Biochemist: What stands out at this site is a lysine on a strand of the target, a long, positively charged side chain that a binder can either pair with or run into. The target is a CarboxypepD_reg-like domain-containing protein from Chryseobacterium, possibly a single domain of it, and the binder is a nanobody. The structures we discuss, and every change in binding, are computed predictions, not measurements.

Target sequence: MKLYFLNATFIFFLISCVATPDYYEGYIFTKEKKPLPNIKVCEINKNNCTITDNKGFFKMKKTKSSINDLAISYKNKPLDTIKTVWSNHGERISYSFVEGKKDTIFIDL

Starting nanobody: QVQLVESGGGLVQPGRSLRLSCAASGYYVDVRNNAWYRQAPGKQRELVASILYDGSINYADSVKGRFTISRDNGKNTVYLQMNSLKPEDTAVYYCNVGRRSYWGQGTQVTVSS

Here is the predicted structure of the unmutated complex.
Amino acid sequence: MKLYFLNATFIFFLISCVATPDYYEGYIFTKEKKPLPNIKVCEINKNNCTITDNKGFFKMKKTKSSINDLAISYKNKPLDTIKTVWSNHGERISYSFVEGKKDTIFIDL
Amino acid sequence: QVQLVESGGGLVQPGRSLRLSCAASGYYVDVRNNAWYRQAPGKQRELVASILYDGSINYADSVKGRFTISRDNGKNTVYLQMNSLKPEDTAVYYCNVGRRSYWGQGTQVTVSS
């Protein structure tokens, strides 16, 4: 019992360290698989934004409270929303566009 | 919901002009890829003109120098000015946003003597 509890505690500690991403990252491309530079990427309901580079890449430190979806815009006009939290029956299943994922969204312009 | 409504088609004599309009809702024309296509009877739908999100403009060879694509961001409308019309330009003209995602219902252009 105590030995298995310590092992479970160790596993939980490792999961906690890995399950707390520090930043968002990913790529924004067209459906024709061309990178989209100069796309503004903002955390929903936060004053926290970045802009894609010439490779369509963005990286943005998240606010500490939660993982939020990302609004994308061009010339201050909305294009799409990047969904970062995927749930099943109200429970979190996985994250997208967070640290280590390097996901790509393809926008139909 | 994206909606596109074409207007401005009609029957005209060769050498005359028409201006097609595409009124858009549900997106902003100045940050999306907009295009005009046409389909003549018995033919496949073909690209006529495009104006991309970055302002780049392209024309089919058959219409270069005669047709002009433009947009009015305030009216959220895309235009096709068609000058020096030929019988070969007879087709249904379609407004498009996205590569093949959203289409209008089309407007008939008929050029005959």

Numbering runs sequentially along each chain, so it won't match the usual antibody schemes. Which residues meet at the interface?

Structural biologist: The lysine is the target's K77. In the model, the binder's CDR1 covers it: Y28 lies against K77 and P78, D30 forms a salt bridge with K77, and V31 sits among Y74, K75, K77 and L79. Next to them, the binder's R32 uses its side chain to hydrogen-bond to the target's backbone at L79 and D108, and N33 pairs backbone to backbone with the target's L109. From CDR2, Y53 rests on the target's L36, Y74 and L109. In CDR3, R99 lies against E32 and makes a backbone hydrogen bond to D108, while S101 hydrogen-bonds to D108.

Biochemist: Take a first candidate with three substitutions, D30Q+R32L in CDR1 and S101R in CDR3. How does it compare with the starting design?

Structural biologist: It is far inferior by the score, so the starting design remains the running best. D30 had its salt bridge with the target's K77, R32 its hydrogen bonds to the backbone of L79 and D108, and S101 its bond to D108. The candidate has no reliably placed model, so its new contacts can't be read. One likely factor is that glutamine has no charge to offer K77 and leucine can't hydrogen-bond through its side chain, but the three changes can't be separated.

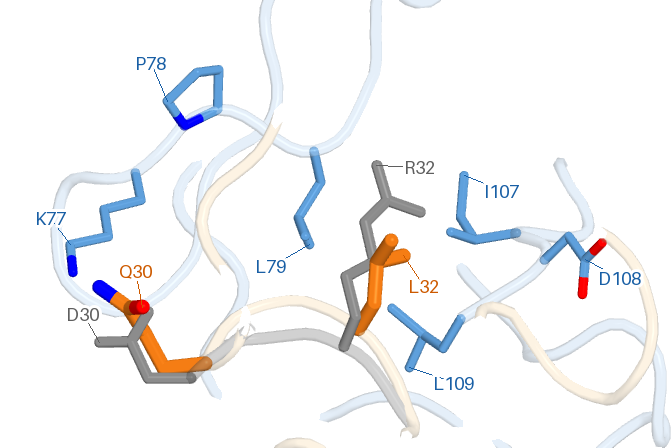
Close-up of R32L and D30Q laid onto the earlier design's pose, with old side chains gray, new ones orange and the target's K77, P78, L79, I107, D108 and L109 blue. Only one of the repeated predictions is pictured each time, with dashes for its possible hydrogen bonds; the text goes by what most predictions agree on, which may be fewer bonds.

Biochemist: The next candidate is Y28F+R32S+R99L, which touches both CDR1 and CDR3.

Structural biologist: The calculation strongly disfavors it, and the running best stays put. In that design, Y28 covers the target's K77 and P78, R32 holds backbone at L79 and D108, and R99 lies by E32. The replacements have no dependable placement. Leucine at 99 gives up a positive charge near the acidic E32, which may contribute, yet the result belongs to the trio.

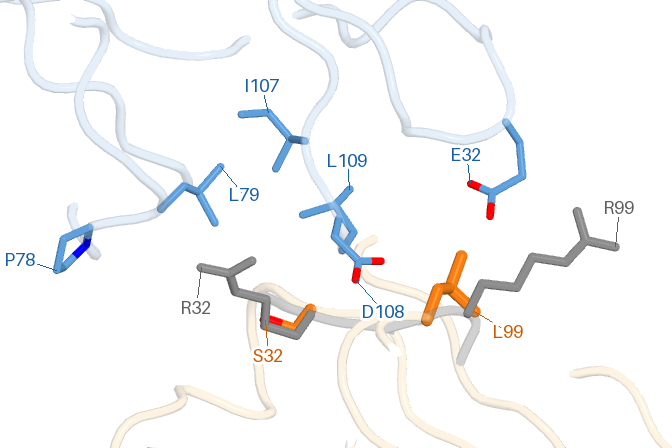
Close-up of R99L and R32S laid onto the earlier design's pose, with the target's E32, P78, L79, I107, D108 and L109.

Biochemist: Now a single substitution in CDR2, Y53N.

Structural biologist: This candidate scores far below the running best, which is unchanged. Y53 spreads over the target's L36, Y74 and L109, a largely greasy patch. N53 can't be placed with confidence. Asparagine is smaller, polar and not aromatic, so it probably covers that patch poorly. Since nothing else changes, the predicted loss can be put down to this position.

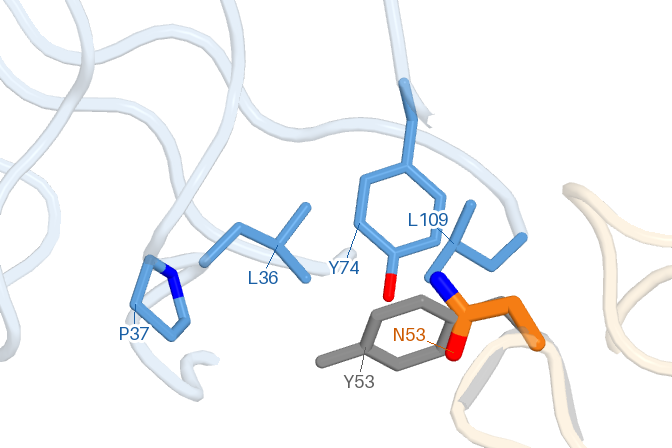
Close-up of Y53N, with the target's L36, P37, Y74 and L109.

Biochemist: What about R32Q in CDR1, on its own?

Structural biologist: Far inferior by the score, so R32 is kept. The arginine's side chain hydrogen-bonds to the target's backbone at L79 and D108 and also lies against L79 and L109. Glutamine is polar too, but it is shorter and uncharged, and the model gives it no trustworthy position. Being polar is apparently not enough here.

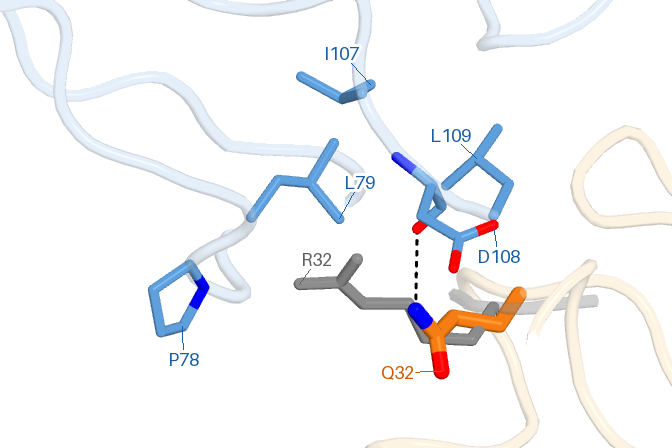
Close-up of R32Q, with the target's P78, L79, I107, D108 and L109.

Biochemist: G98K puts a long, charged side chain in CDR3 where there was none.

Structural biologist: The candidate is superior by the score and becomes the running best, so K98 is carried forward. G98 only grazed the target's D108 and L109, whereas K98 lies firmly against both. The gain has a price, as the neighboring R99 loses its backbone hydrogen bond to D108. A positive charge beside an acidic residue is a plausible reason for the net improvement.

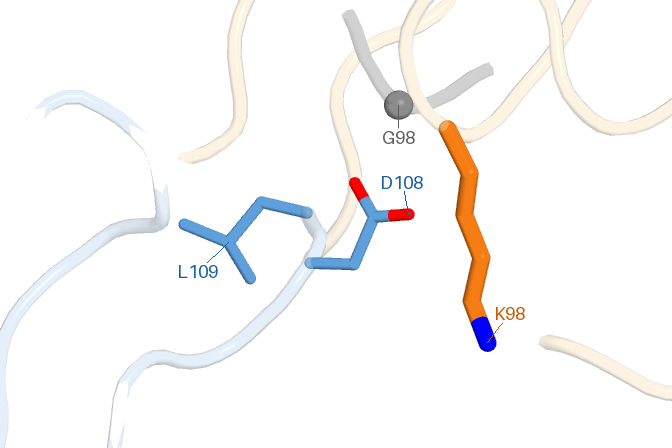
Close-up of G98K, with the target's D108 and L109.

Biochemist: With K98 in place, consider R100K, also in CDR3.

Structural biologist: It scores level with the running best, and R100 stays. Neither arginine nor lysine has a steady contact with the target at this position, and both are positively charged, so a flat result is unsurprising.

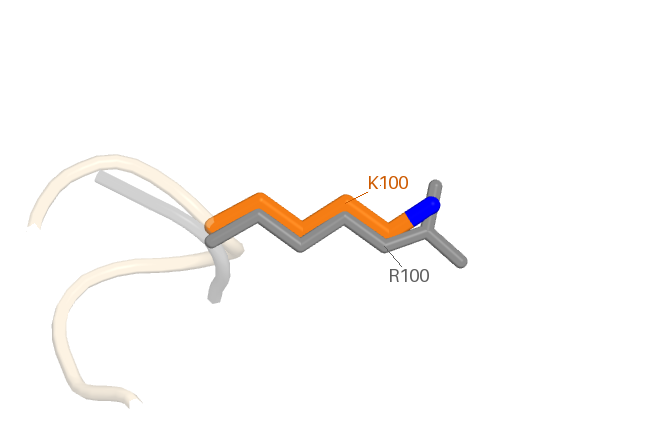
Close-up of R100K, with no target residue close enough to be drawn.

Biochemist: Another CDR1 candidate combines Y28A+R32S+N33G.

Structural biologist: The calculation disfavors it by a wide margin, and the running best holds. Y28 had covered the target's K77 and P78, R32 had held backbone at L79 and D108, and N33 had paired with L109 through its backbone. No replacement is placed reliably. All three side chains shrink, which probably strips away contact surface, though the shares of the loss can't be told apart.

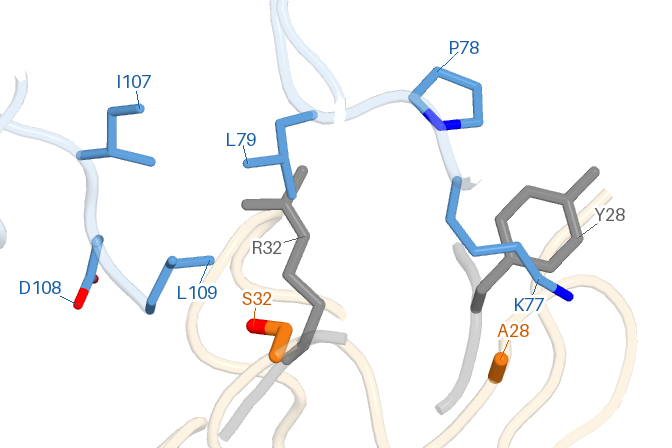
Close-up of R32S and Y28A, with the target's K77, P78, L79, I107, D108 and L109.

Biochemist: Y28F+N33T+D54E looks gentler, with D54 sitting in CDR2.

Structural biologist: Even so, it scores far below the running best, which does not change. Y28 touches the target's K77 and P78, N33 bonds to L109 and rests on it, and D54 is only at the fringe of Y74. The new side chains have no confident placement. The contacts don't explain why such modest changes cost so much, or which one matters most.

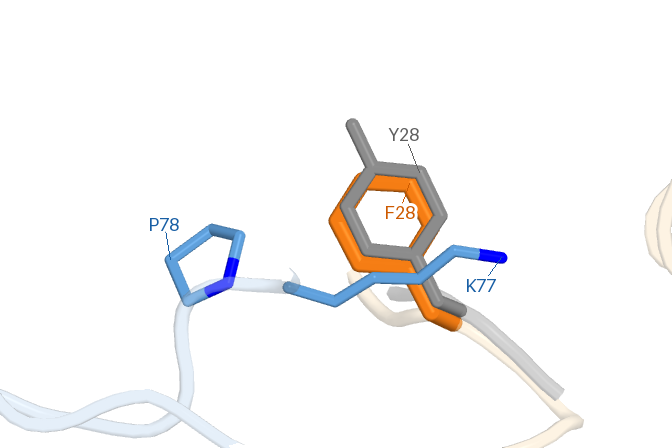
Close-up of Y28F, with the target's K77 and P78.

Biochemist: And Y28W+V31I+R32L, which makes two of the three CDR1 side chains larger?

Structural biologist: Far inferior by the score, and the running best stands. Y28 and V31 together line the target's Y74, K75, K77, P78 and L79, while R32 bonds to backbone at L79 and D108. The model does not settle on a position for any replacement. Leucine's lack of hydrogen-bonding ability at 32 is one plausible contributor, but the trio doesn't isolate it.

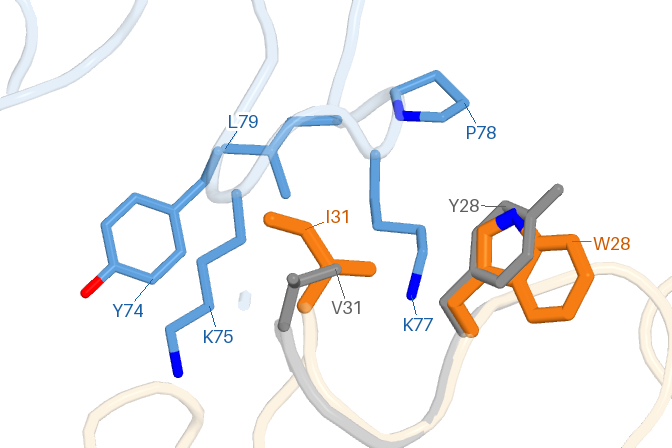
Close-up of V31I and Y28W laid onto the earlier design's pose, with the target's Y74, K75, K77, P78 and L79.

Biochemist: Then R32F, alone, swaps the arginine for an aromatic ring.

Structural biologist: The candidate is inferior by the score, plainly though not drastically, and R32 remains. This time the new side chain can be placed: F32 lies on the target's L109 but gives up contact with L79 and the hydrogen bonds to backbone at L79 and D108. Nearby, the binder's D30 gains a backbone hydrogen bond to K75, while V31 loses its contact with L79. Phenylalanine can keep some greasy contact but can't replace the polar bonds, which probably accounts for the deficit.

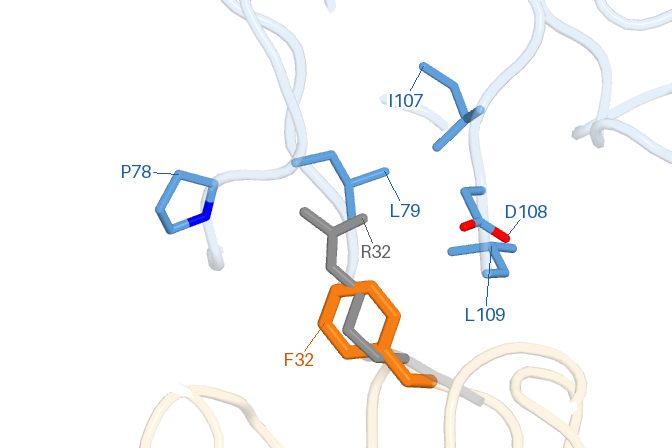
Close-up of R32F, with the target's P78, L79, I107, D108 and L109.

Biochemist: The next candidate joins N58K in CDR2 to R99Y+R100K in CDR3.

Structural biologist: It scores above the running best and replaces it, so K58, Y99 and K100 join K98. Before the change, R99 held a salt bridge with the target's E32. Now K98 makes that salt bridge, giving up its contact with D108, and Y99 lies against D108 instead. K100 gains a backbone hydrogen bond to D108, while position 58 has no steady contact before or after. The rearranged CDR3 may explain the gain, but the three substitutions arrive together and none can claim it alone.

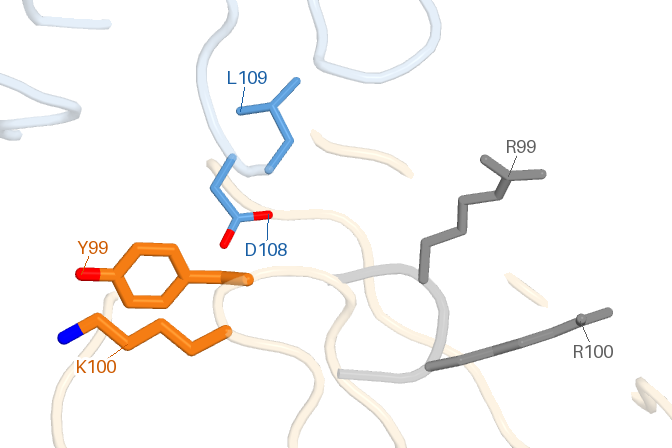
Close-up of R99Y and R100K, the old binder laid onto the new pose, with the target's D108 and L109.

Biochemist: From that design, try V31R+Y53L+K100H, one substitution in each CDR.

Structural biologist: The calculation disfavors this one heavily, and the running best is kept. V31 had nestled among the target's Y74, K75, K77 and L79, Y53 had covered L36, Y74 and L109, and K100 had its backbone bond to D108. None of the new residues is confidently placed. Arginine at 31 would bring a positive charge toward K75 and K77, a likely source of repulsion, though the other two changes may also contribute.

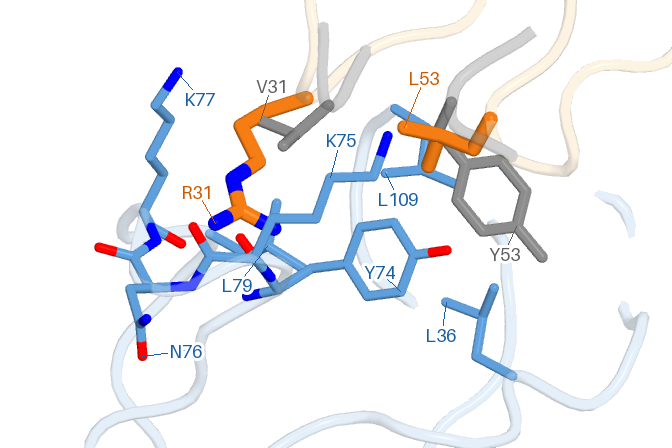
Close-up of V31R and Y53L laid onto the earlier design's pose, with the target's L36, Y74, K75, N76, K77, L79 and L109.

Biochemist: Back to position 32, with R32P by itself.

Structural biologist: Far inferior by the score, so the arginine stays. In the current design, R32 hydrogen-bonds to the target's backbone at P78, L79 and D108 and rests on L79 and L109. P32 has no dependable position. Proline's side chain can't form hydrogen bonds, which fits the loss.

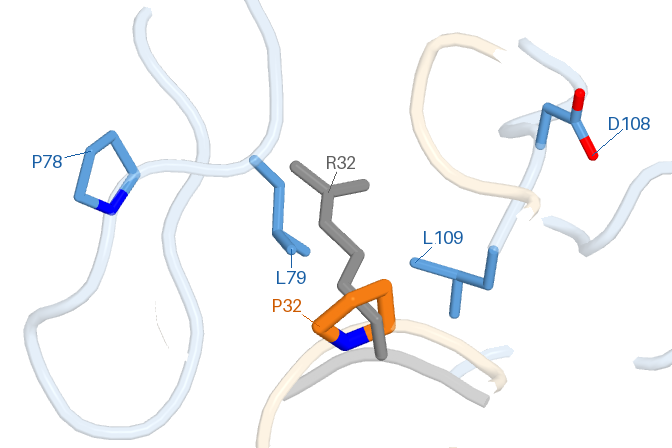
Close-up of R32P, with the target's P78, L79, D108 and L109.

Biochemist: D30W+N33I+Y99K changes two CDR1 positions and one in CDR3.

Structural biologist: It scores far below the running best, which is unchanged. D30 had its salt bridge with the target's K77, N33 its backbone pairing with L109, and Y99 its contact with D108. The model offers no reliable placement for the replacements. Tryptophan carries no negative charge to pair with K77, a probable part of the problem, but the combination hides how large a part.

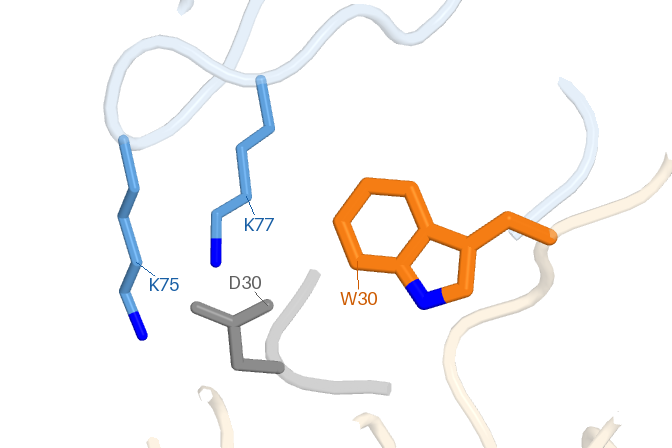
Close-up of D30W laid onto the earlier design's pose, with the target's K75 and K77.

Biochemist: R32V, again a lone substitution?

Structural biologist: The candidate is strongly disfavored by the calculation, and R32 is retained. The same bonds to the target's backbone at P78, L79 and D108 are at stake, and V32 can't be placed with confidence. Valine is small and nonpolar, so it can't supply them through its side chain.

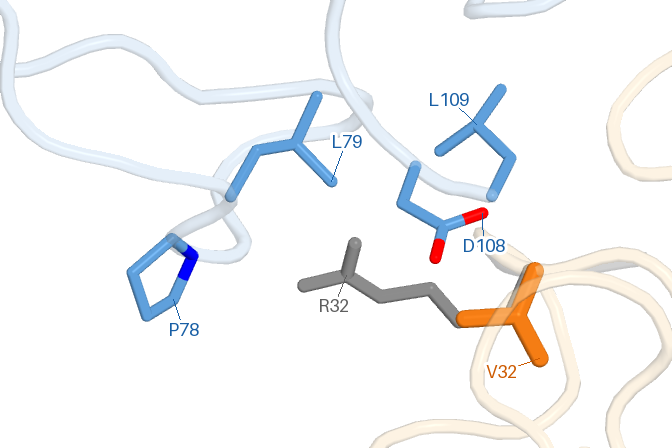
Close-up of R32V, with the target's P78, L79, D108 and L109.

Biochemist: Y99T tests the CDR3 tyrosine on its own.

Structural biologist: It is inferior by the score, a clear loss but not a severe one, and Y99 is kept. Y99 had lain against the target's D108, while T99 only skims E32. The neighbors shift too: K98 returns to D108 and loses its salt bridge with E32, and K100 loses its backbone hydrogen bond to D108. Threonine is smaller and lacks an aromatic ring, so it probably can't fill the tyrosine's place.

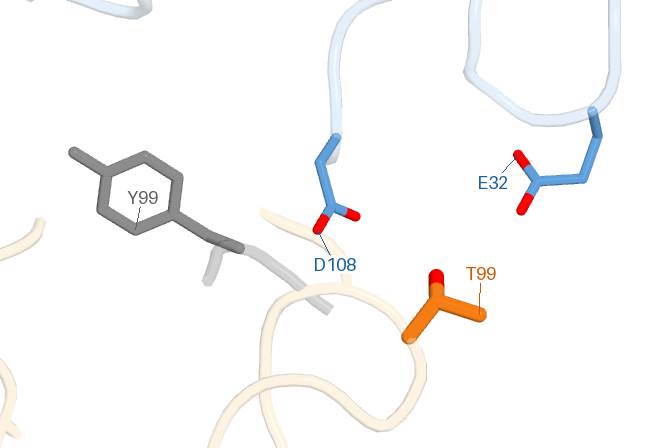
Close-up of Y99T, the old binder laid onto the new pose, with the target's E32 and D108.

Biochemist: Finally K58N+K98G+K100S, which returns positions 58 and 98 to their starting residues and puts serine at 100.

Structural biologist: This candidate scores far below the running best, which stands. K98 had its salt bridge with the target's E32 and its contact with L109, but G98 only brushes D108 and L109. S100 lacks the backbone bond K100 made to D108, and Y99 moves from D108 to E32. Position 58 has no steady contact either way. Losing the positive charge that paired with E32 is a likely factor, although the changes come as a set.

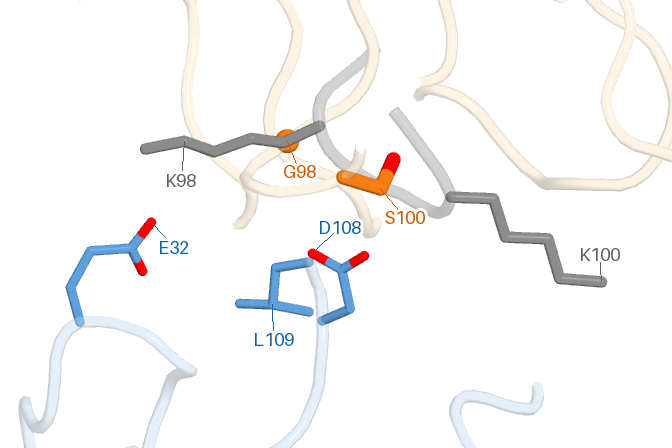
Close-up of K98G and K100S, with the target's E32, D108 and L109.

Biochemist: Which design ends up on top, then?

Structural biologist: The best is the starting nanobody with G98K+N58K+R99Y+R100K. It scores far above the start, and its predicted interface is moderately confident.

Final design: QVQLVESGGGLVQPGRSLRLSCAASGYYVDVRNNAWYRQAPGKQRELVASILYDGSIKYADSVKGRFTISRDNGKNTVYLQMNSLKPEDTAVYYCNVKYKSYWGQGTQVTVSS

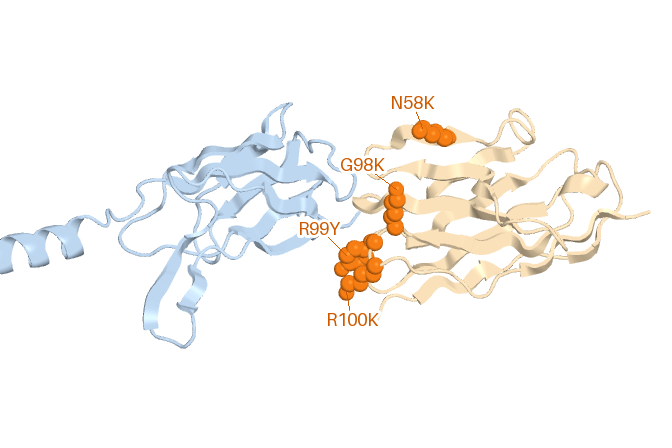
The whole final complex, target pale blue and binder pale orange, with the side chains that differ from the start shown as orange spheres.

Biochemist: What does this target want from a binder?

Structural biologist: The predictions favor arginine at binder position 32 most clearly. Q, P and V each score far below it as single changes, and F falls less far, so a side chain that both hydrogen-bonds to the target's backbone and covers L79 and L109 suits the spot. At 53, they favor a tyrosine over the target's L36, Y74 and L109; asparagine alone loses heavily, and leucine was tried only in company.

In CDR3, lysine at 98 is favored over glycine, with the target's E32 and D108 as acidic neighbors. Tyrosine at 99 is favored over threonine once K98 and K100 are present. At 100, arginine and lysine score alike in the earlier design, and the later backbone bond to D108 appears only alongside other changes. Position 58 makes no steady contact, so its value is unclear.

The rest of CDR1 calls for more caution. An aromatic residue at 28, an acidic one at 30 to pair with the target's K77, a small greasy one at 31 and asparagine at 33 all fit the contacts, but they were changed only in groups, so their separate worth is unknown. Extra positive charge facing the target's K75 and K77 is best avoided on general grounds; the binder's framework R71 already sits near K75 and was never varied. Above all, the predictions advise against trading away R32 or shrinking Y53.